User: The target is elongation factor 1-beta from Archaea, or possibly one domain of it, and the binder is a nanobody.

Target sequence: MGEVGMQYRVLPEGLDVDLDKLKHEIAKALPKEAALRASETRPVAYGLNALHVLIVIDDKKGGAEQIEDAISKVPGVQSVEIVEMGLL

Starting nanobody: EVQLLESGGGEVQPGGSLRLSCAASGFSIVISRMSWYRQAPGKQREWVSEIALFGRTNYAESVKGRFTISRDNAKNTLYLQMSSLRAEDTAVYYCAKGYIFGRRNEPDHWGQGTLVTVKP

Here is the predicted structure of the unmutated complex.
Amino acid sequence: MGEVGMQYRVLPEGLDVDLDKLKHEIAKALPKEAALRASETRPVAYGLNALHVLIVIDDKKGGAEQIEDAISKVPGVQSVEIVEMGLL
Amino acid sequence: EVQLLESGGGEVQPGGSLRLSCAASGFSIVISRMSWYRQAPGKQREWVSEIALFGRTNYAESVKGRFTISRDNAKNTLYLQMSSLRAEDTAVYYCAKGYIFGRRNEPDHWGQGTLVTVKP
Repeated sequence: MGEVGMQYRVLPEGLDVDLDKLKHEIAKALPKEAALRASETRPVAYGLNALHVLIVIDDKKGGAEQIEDAISKVPGVQSVEIVEMGLL
Repeated sequence: EVQLLESGGGEVQPGGSLRLSCAASGFSIVISRMSWYRQAPGKQREWVSEIALFGRTNYAESVKGRFTISRDNAKNTLYLQMSSLRAEDTAVYYCAKGYIFGRRNEPDHWGQGTLVTVKP
């Protein structure tokens, strides 16, 4: 048994959103079973960047379905979508 | 500091085998797109193979079936097992690190390279 990894793409509300702060707030908003393991910024268009995050959870504990909702509620998040998931 | 250190190159006869290694430090290879490139004298650098975040592998058509990319997460080391080597495989081979969710042509760090020579 291992960890399940989920890559999410998080689009900020605008150019004025501090992506380092957003990363921190996302990590705090996760359920206790989940952890932010890594993140990267990726350009989208015209200076706007998306924040990609790798969230991990023990595959025995459940709770994966709550993660997207938790991220979506963080102030500064316009949208969140899962990009890929798999075992680590 | 991200570092990539290749080893395992050398001279080999046609039809022979080599295993290249790339020791990584400063990041975790399991959560990165890792790839091998090669550059023959006088040629442009070309993509050879990649292994993505969740272990999916892809290969250039010219090496498919002969080369195998793999990784050892405990040793933070990327490998390229090369078999059925041909003269056209002669090149300096480079290990490259990309973004977690990146495109093939976006490596952000490179190793120094290791020379593979296939001799008659």

What is the site like?

Model: It consists mostly of beta strands, where hydrophobic target residues such as V53 and L54 lie among charged ones such as R37, E40, R42 and E84. All structures and binding effects here are computed, not measured. Numbering is sequential along each chain, with no antibody scheme. Each candidate is compared with the template, the best design so far.

User: True or false: with I100→R, the nanobody is predicted to bind less well than the starting design.

Model: True, it is expected to bind less well. This CDR3 mutation trades a hydrophobic side chain for a positive one. Neither version can be placed reliably on the target, so contacts cannot explain the decline.

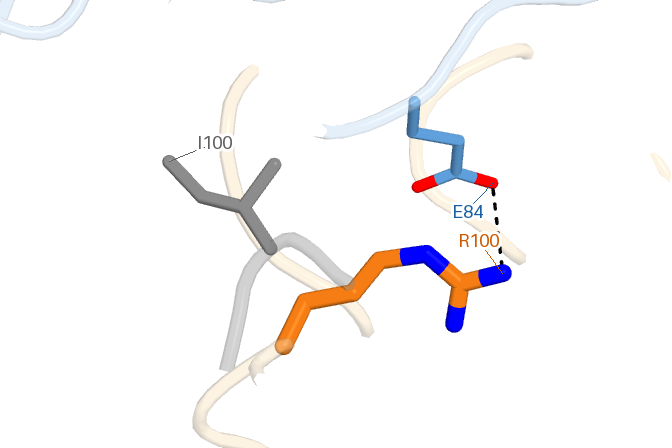
I100→R is shown near target E84, with the old binder laid onto the new pose, the old side chain gray, the new one orange and the target blue. Only one of the repeated predictions is pictured each time, with dashes for its possible hydrogen bonds; the description keeps to bonds found in a majority of the models.

User: Does I31→L improve predicted binding, or is it a liability?

Model: Neither; it's about neutral. Leucine keeps this CDR1 position hydrophobic while moving the side chain's branch point. The placement remains uncertain, and the starting design stays the template.

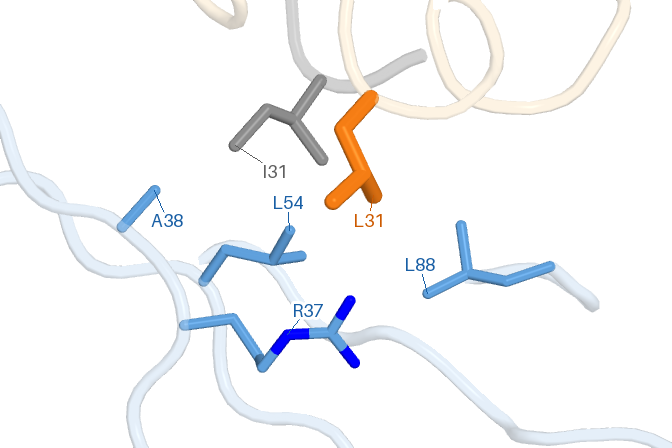
I31→L is shown with target R37, A38, L54 and L88.

User: Can S32→A + Y99→P be regarded as beneficial for engaging the target?

Model: Yes, the pair is predicted to be beneficial, and it is carried forward. The nanobody now has a credible pose, although neither A32 in CDR1 nor P99 in CDR3 keeps in contact with the target. Proline restricts the backbone and might organize CDR3, but this candidate cannot separate the two mutations.

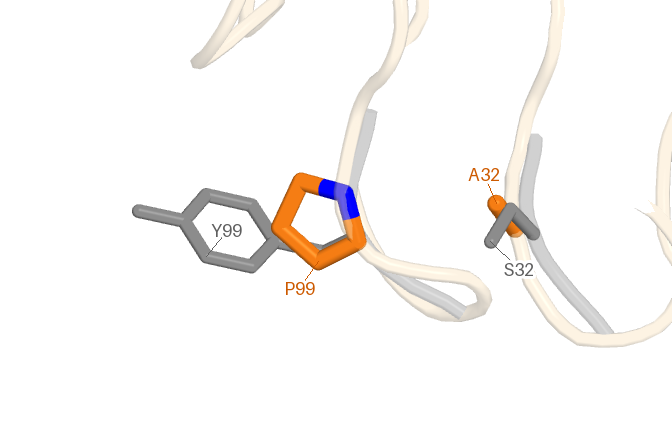
S32→A + Y99→P is shown with the old binder laid onto the new pose and no target residue close enough to draw.

User: How does binding shift, if at all, with I31→L on this template?

Model: It shifts upward in the prediction, and L31 is kept. I31 rests against target L54, whereas L31 only grazes target R37 and L54. Elsewhere, binder E106 gains a salt bridge to target R42, so the benefit may come from a change in how the nanobody sits. A mutation that is neutral in one background can help in another.

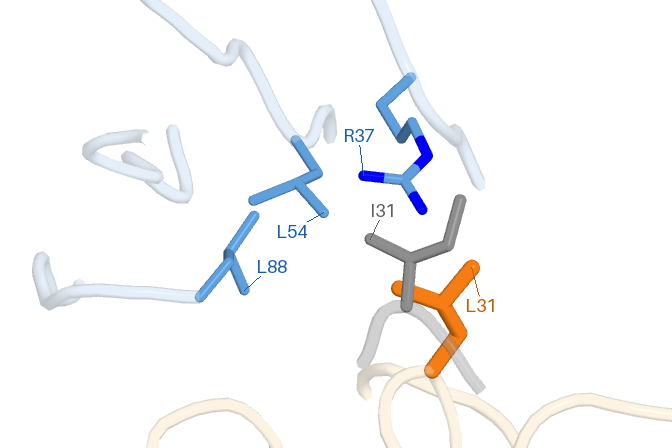
I31→L is shown with target R37, L54 and L88.

User: Describe the predicted binding consequence of F101→N + R103→Q.

Model: Decline. It is a large one. In the template's CDR3, F101 nestles against target Q7, S39, E40, H52, V53 and L54, while R103 lies near the similarly charged target R42. With both replaced by amides, no reliable pose remains. Losing the ring plausibly outweighs any relief of repulsion, though the two effects are not separated here.

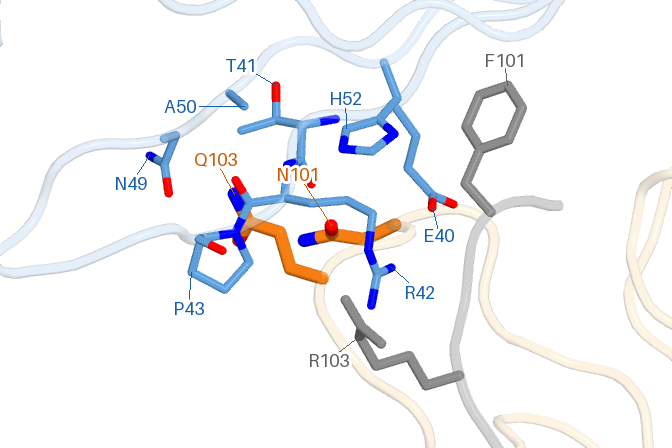
F101→N + R103→Q is laid onto the earlier pose, beside target residues including E40, R42 and H52.

User: True or false: with G102→V, the modelled binder no longer binds as well as the template.

Model: True, it is predicted to bind far less well. G102 in CDR3 brushes target E40 and R42, and with valine the nanobody has no dependable placement. Glycine may be needed because space is tight, or because the loop takes a backbone shape that other residues resist.

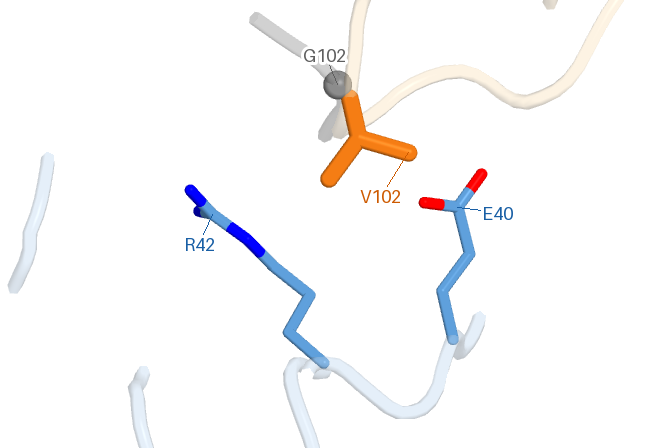
G102→V is shown with target E40 and R42.

User: Does restoring tyrosine with P99→Y improve binding, or is it a liability?

Model: It's a predicted liability. P99 only skims target E40, whereas Y99 lies against target A38 and hydrogen-bonds to the backbone of S39. Binder F101 also gains contact with target A38. However, binder F54 loses target L54, F101 loses target H52, and the bridge from binder E106 to target R42 breaks. The local gains seem to cost more valuable contacts elsewhere, so proline stays.

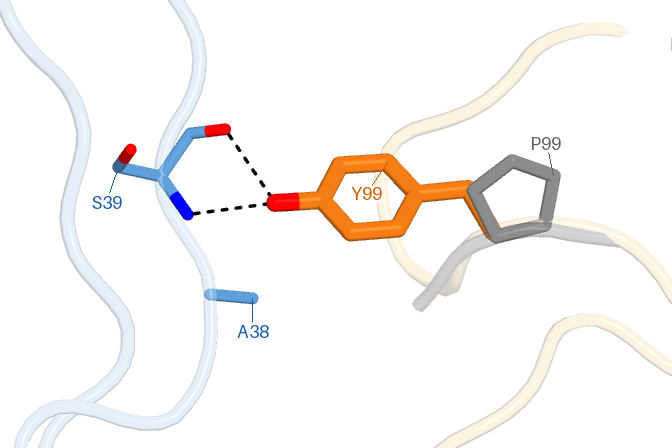
P99→Y is shown with target A38 and S39, the old binder laid onto the new pose.

User: Can R33→T be regarded as beneficial for engagement of the target?

Model: No, it is computed to be inconsequential. Neither arginine nor threonine at this CDR1 position makes a lasting target contact, which fits the indifference to size and charge. The template keeps R33.

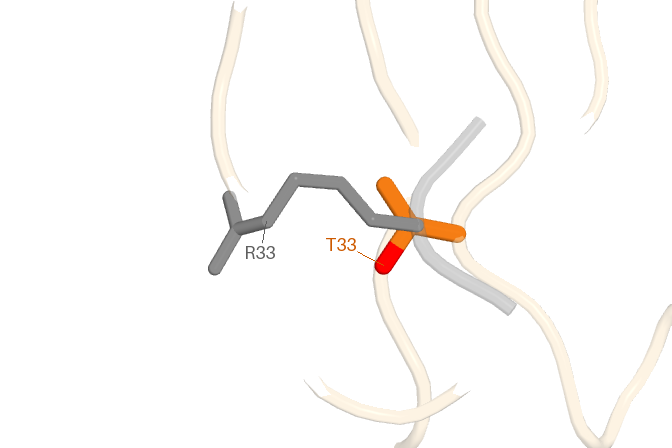
R33→T is shown with no target residue near enough to draw.

User: Can you tell me how binding shifts, if at all, with F54→Y?

Model: Predicted binding shifts sharply downward. F54 in CDR2 fits against target G5, L54, E84, M85, G86 and L88, while the tyrosine candidate cannot be positioned with confidence. Tyrosine adds only a hydroxyl, so this patch may lack either the room for it or a partner to compensate for burying a polar group.

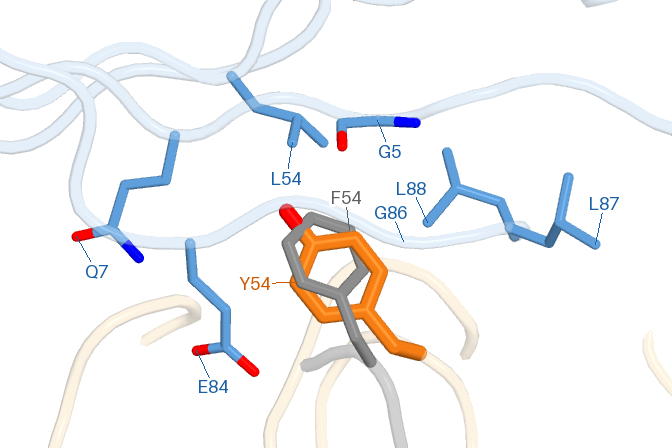
F54→Y is shown with target G5, Q7, L54, E84, G86, L87 and L88.

User: What is the expected binding consequence of P107→I?

Model: Improvement. I107 joins the template. Neither residue at this CDR3 position steadily touches the target, so contacts don't explain the gain. Removing proline's backbone constraint might let the loop settle more favorably.

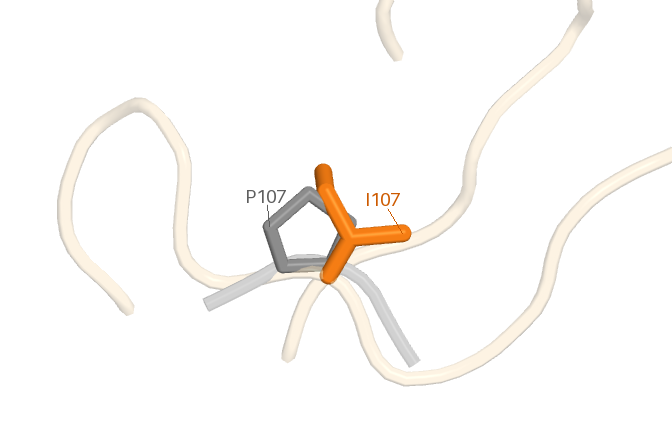
P107→I is shown with no target residue within drawing range.

User: True or false: with G55→S, the nanobody no longer binds as well as the template.

Model: False; it is predicted to bind better now, and S55 is kept. Neither glycine nor serine here in CDR2 holds a target contact, but binder F101 gains a backbone hydrogen bond to target E40. The effect appears indirect, perhaps through a less flexible loop beside binder F54.

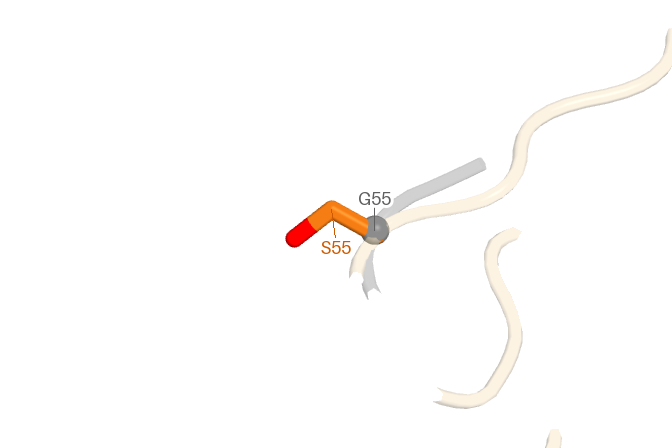
G55→S is shown with no target residue close enough to include.

User: Does V30→N + P99→G improve binding, or is it a liability?

Model: It's a liability in the prediction. Position 30 in CDR1 has no persistent target contact either way. G99 gives up proline's light touch on target E40, and binder F101 loses its backbone hydrogen bond to that residue. A looser CDR3 would fit, but V30→N may also contribute.

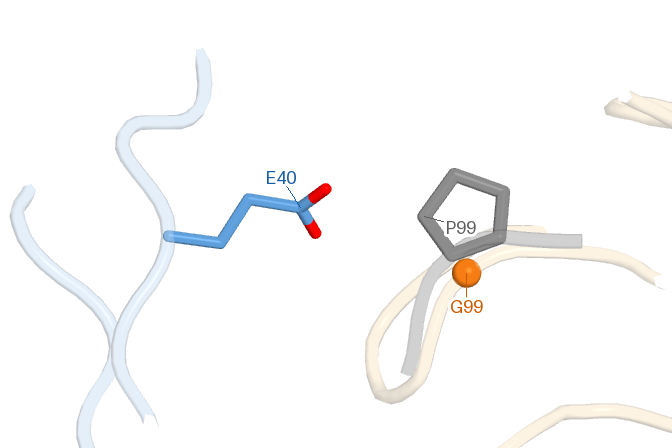
The P99→G mutation is shown with target E40.

User: Can G102→H be regarded as beneficial for binding?

Model: No, it is predicted to be strongly detrimental. Like glycine, histidine lightly touches target E40 and R42, and it also reaches T41. Binder I100 gains a backbone hydrogen bond to target E40, and binder R103 no longer lies close to target R42, while binder L31 loses its packing against target R37. These mixed changes don't readily explain so large a drop. Together with the valine result, they suggest a need for glycine's small size or backbone freedom.

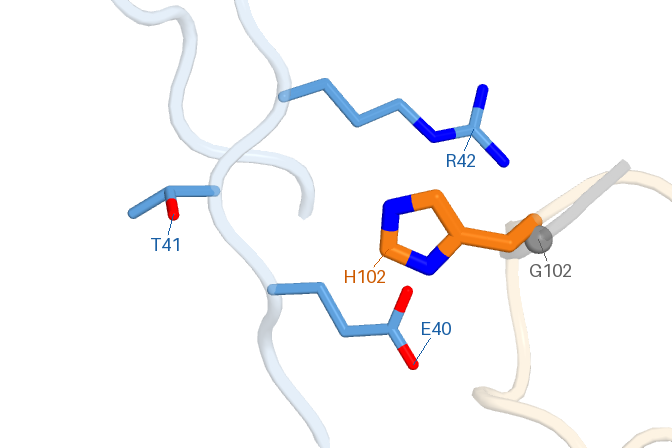
G102→H is shown with target E40, T41 and R42.

User: Which way does binding shift, if at all, with E106→D?

Model: Computed binding shifts far downward. E106 in CDR3 forms a salt bridge with target R42, whereas D106 has no stable target contact. The backbone hydrogen bond from binder F101 to target E40 also disappears. Aspartate keeps the charge but is one methylene shorter, so reach probably matters.

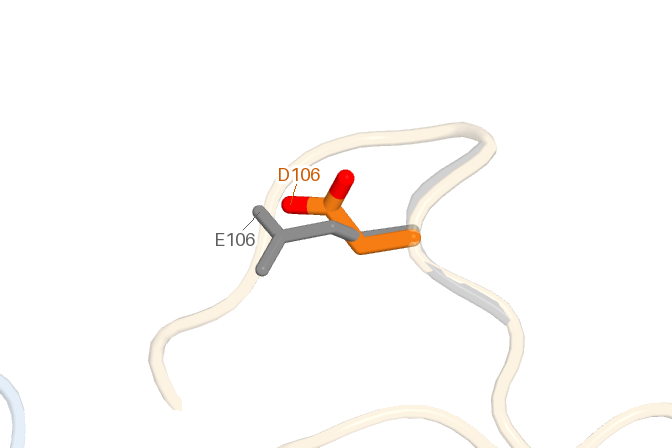
E106→D is shown with the old binder laid onto the new pose and no target residue near enough to draw.

User: Describe the modelled binding consequence of R103→P.

Model: None. Binder R103 holds a positive charge near target R42, while proline just grazes that residue. Removing the likely repulsion brings no clear gain, perhaps because it is weak or because proline has an offsetting cost. R103 stays.

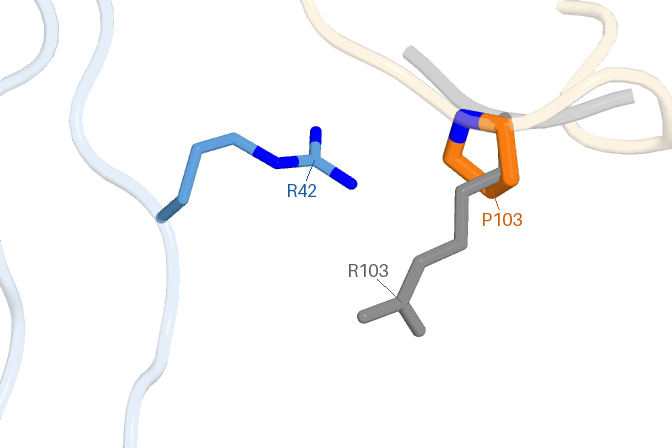
R103→P is shown with target R42.

User: True or false: with F101→T, the nanobody no longer binds as well as the template.

Model: True, it is expected to bind much less well. F101 spans target Q7, S39, E40, H52, V53 and L54, and its backbone hydrogen-bonds to E40. With threonine, no trustworthy pose emerges. A small, polar, branched side chain presumably cannot cover the strand surface as the ring does.

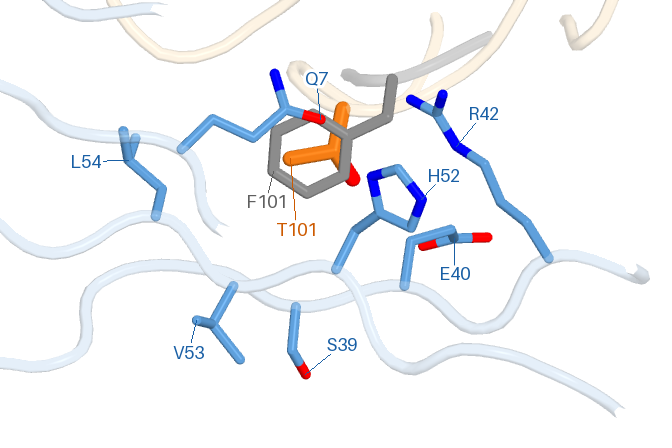
F101→T is shown with target Q7, S39, E40, R42, H52, V53 and L54.

User: Does L53→V improve binding, or is it a liability?

Model: It's a predicted liability. L53 in CDR2 leans on target L54, whereas valine only brushes target E84. Binder F101 also loses its packing against target S39. Valine is still hydrophobic, but it seems too short to reach the target leucine.

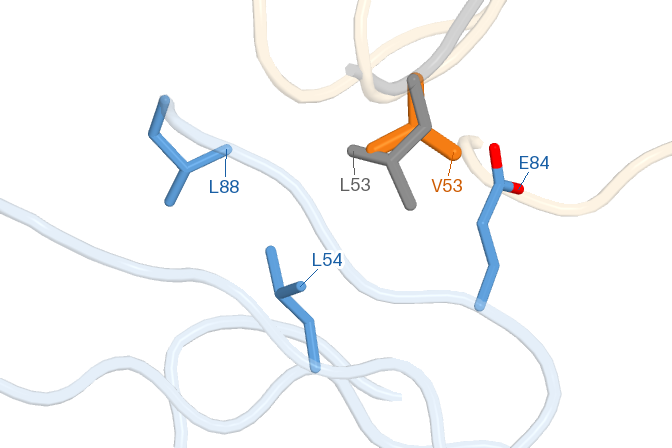
L53→V is shown with target L54, E84 and L88.

User: Can F101→G + E106→D be regarded as beneficial for engaging the target?

Model: No, it is computed to be severely detrimental. It removes the ring that covers the target strands and shortens the acid that pairs with target R42, and the binder's placement becomes uncertain. Both could contribute, since E106→D and a different replacement of F101 each lower predicted binding alone.

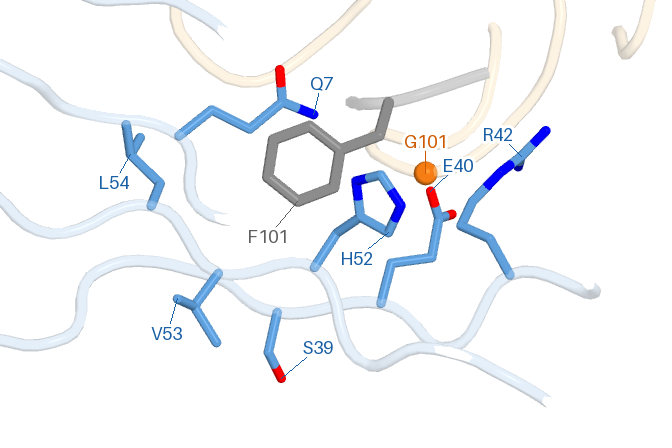
The F101→G mutation is laid onto the earlier pose, with target Q7, S39, E40, R42, H52, V53 and L54.

User: Which design comes out best overall?

Model: The one carrying I31→L + S32→A + G55→S + Y99→P + P107→I. It is predicted to bind far better than the start, with moderate confidence in the modelled interface.

Final sequence: EVQLLESGGGEVQPGGSLRLSCAASGFSIVLARMSWYRQAPGKQREWVSEIALFSRTNYAESVKGRFTISRDNAKNTLYLQMSSLRAEDTAVYYCAKGPIFGRRNEIDHWGQGTLVTVKP

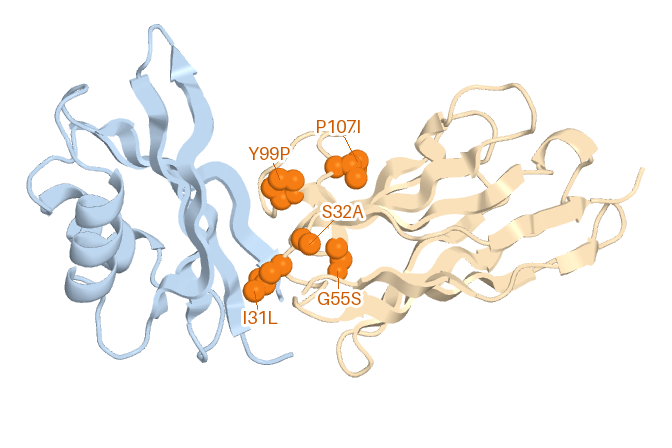
The whole final complex is shown with the target pale blue, the binder pale orange and the side chains that differ from the start as orange spheres.

User: What does this target want from a binder?

Model: The predictions favor phenylalanines at binder positions 54 and 101, both meeting target L54. F54 extends toward target M85 and L88, and F101 toward target E40 and H52. Leucines support them, with binder L53 against target L54 and binder L31 against target R37. Opposite charges complete the interface: binder E106 pairs with target R42, and binder R56 with target E84, although no candidate tests R56.

They also favor glycine at binder position 102, proline at 99, serine at 55 and isoleucine at 107, probably for loop shape, while positions 33 and 103 tolerate the single mutations tried. They argue against adding a hydroxyl to F54, replacing F101 with a small or polar residue, putting bulk at 102, or shortening L53 or E106.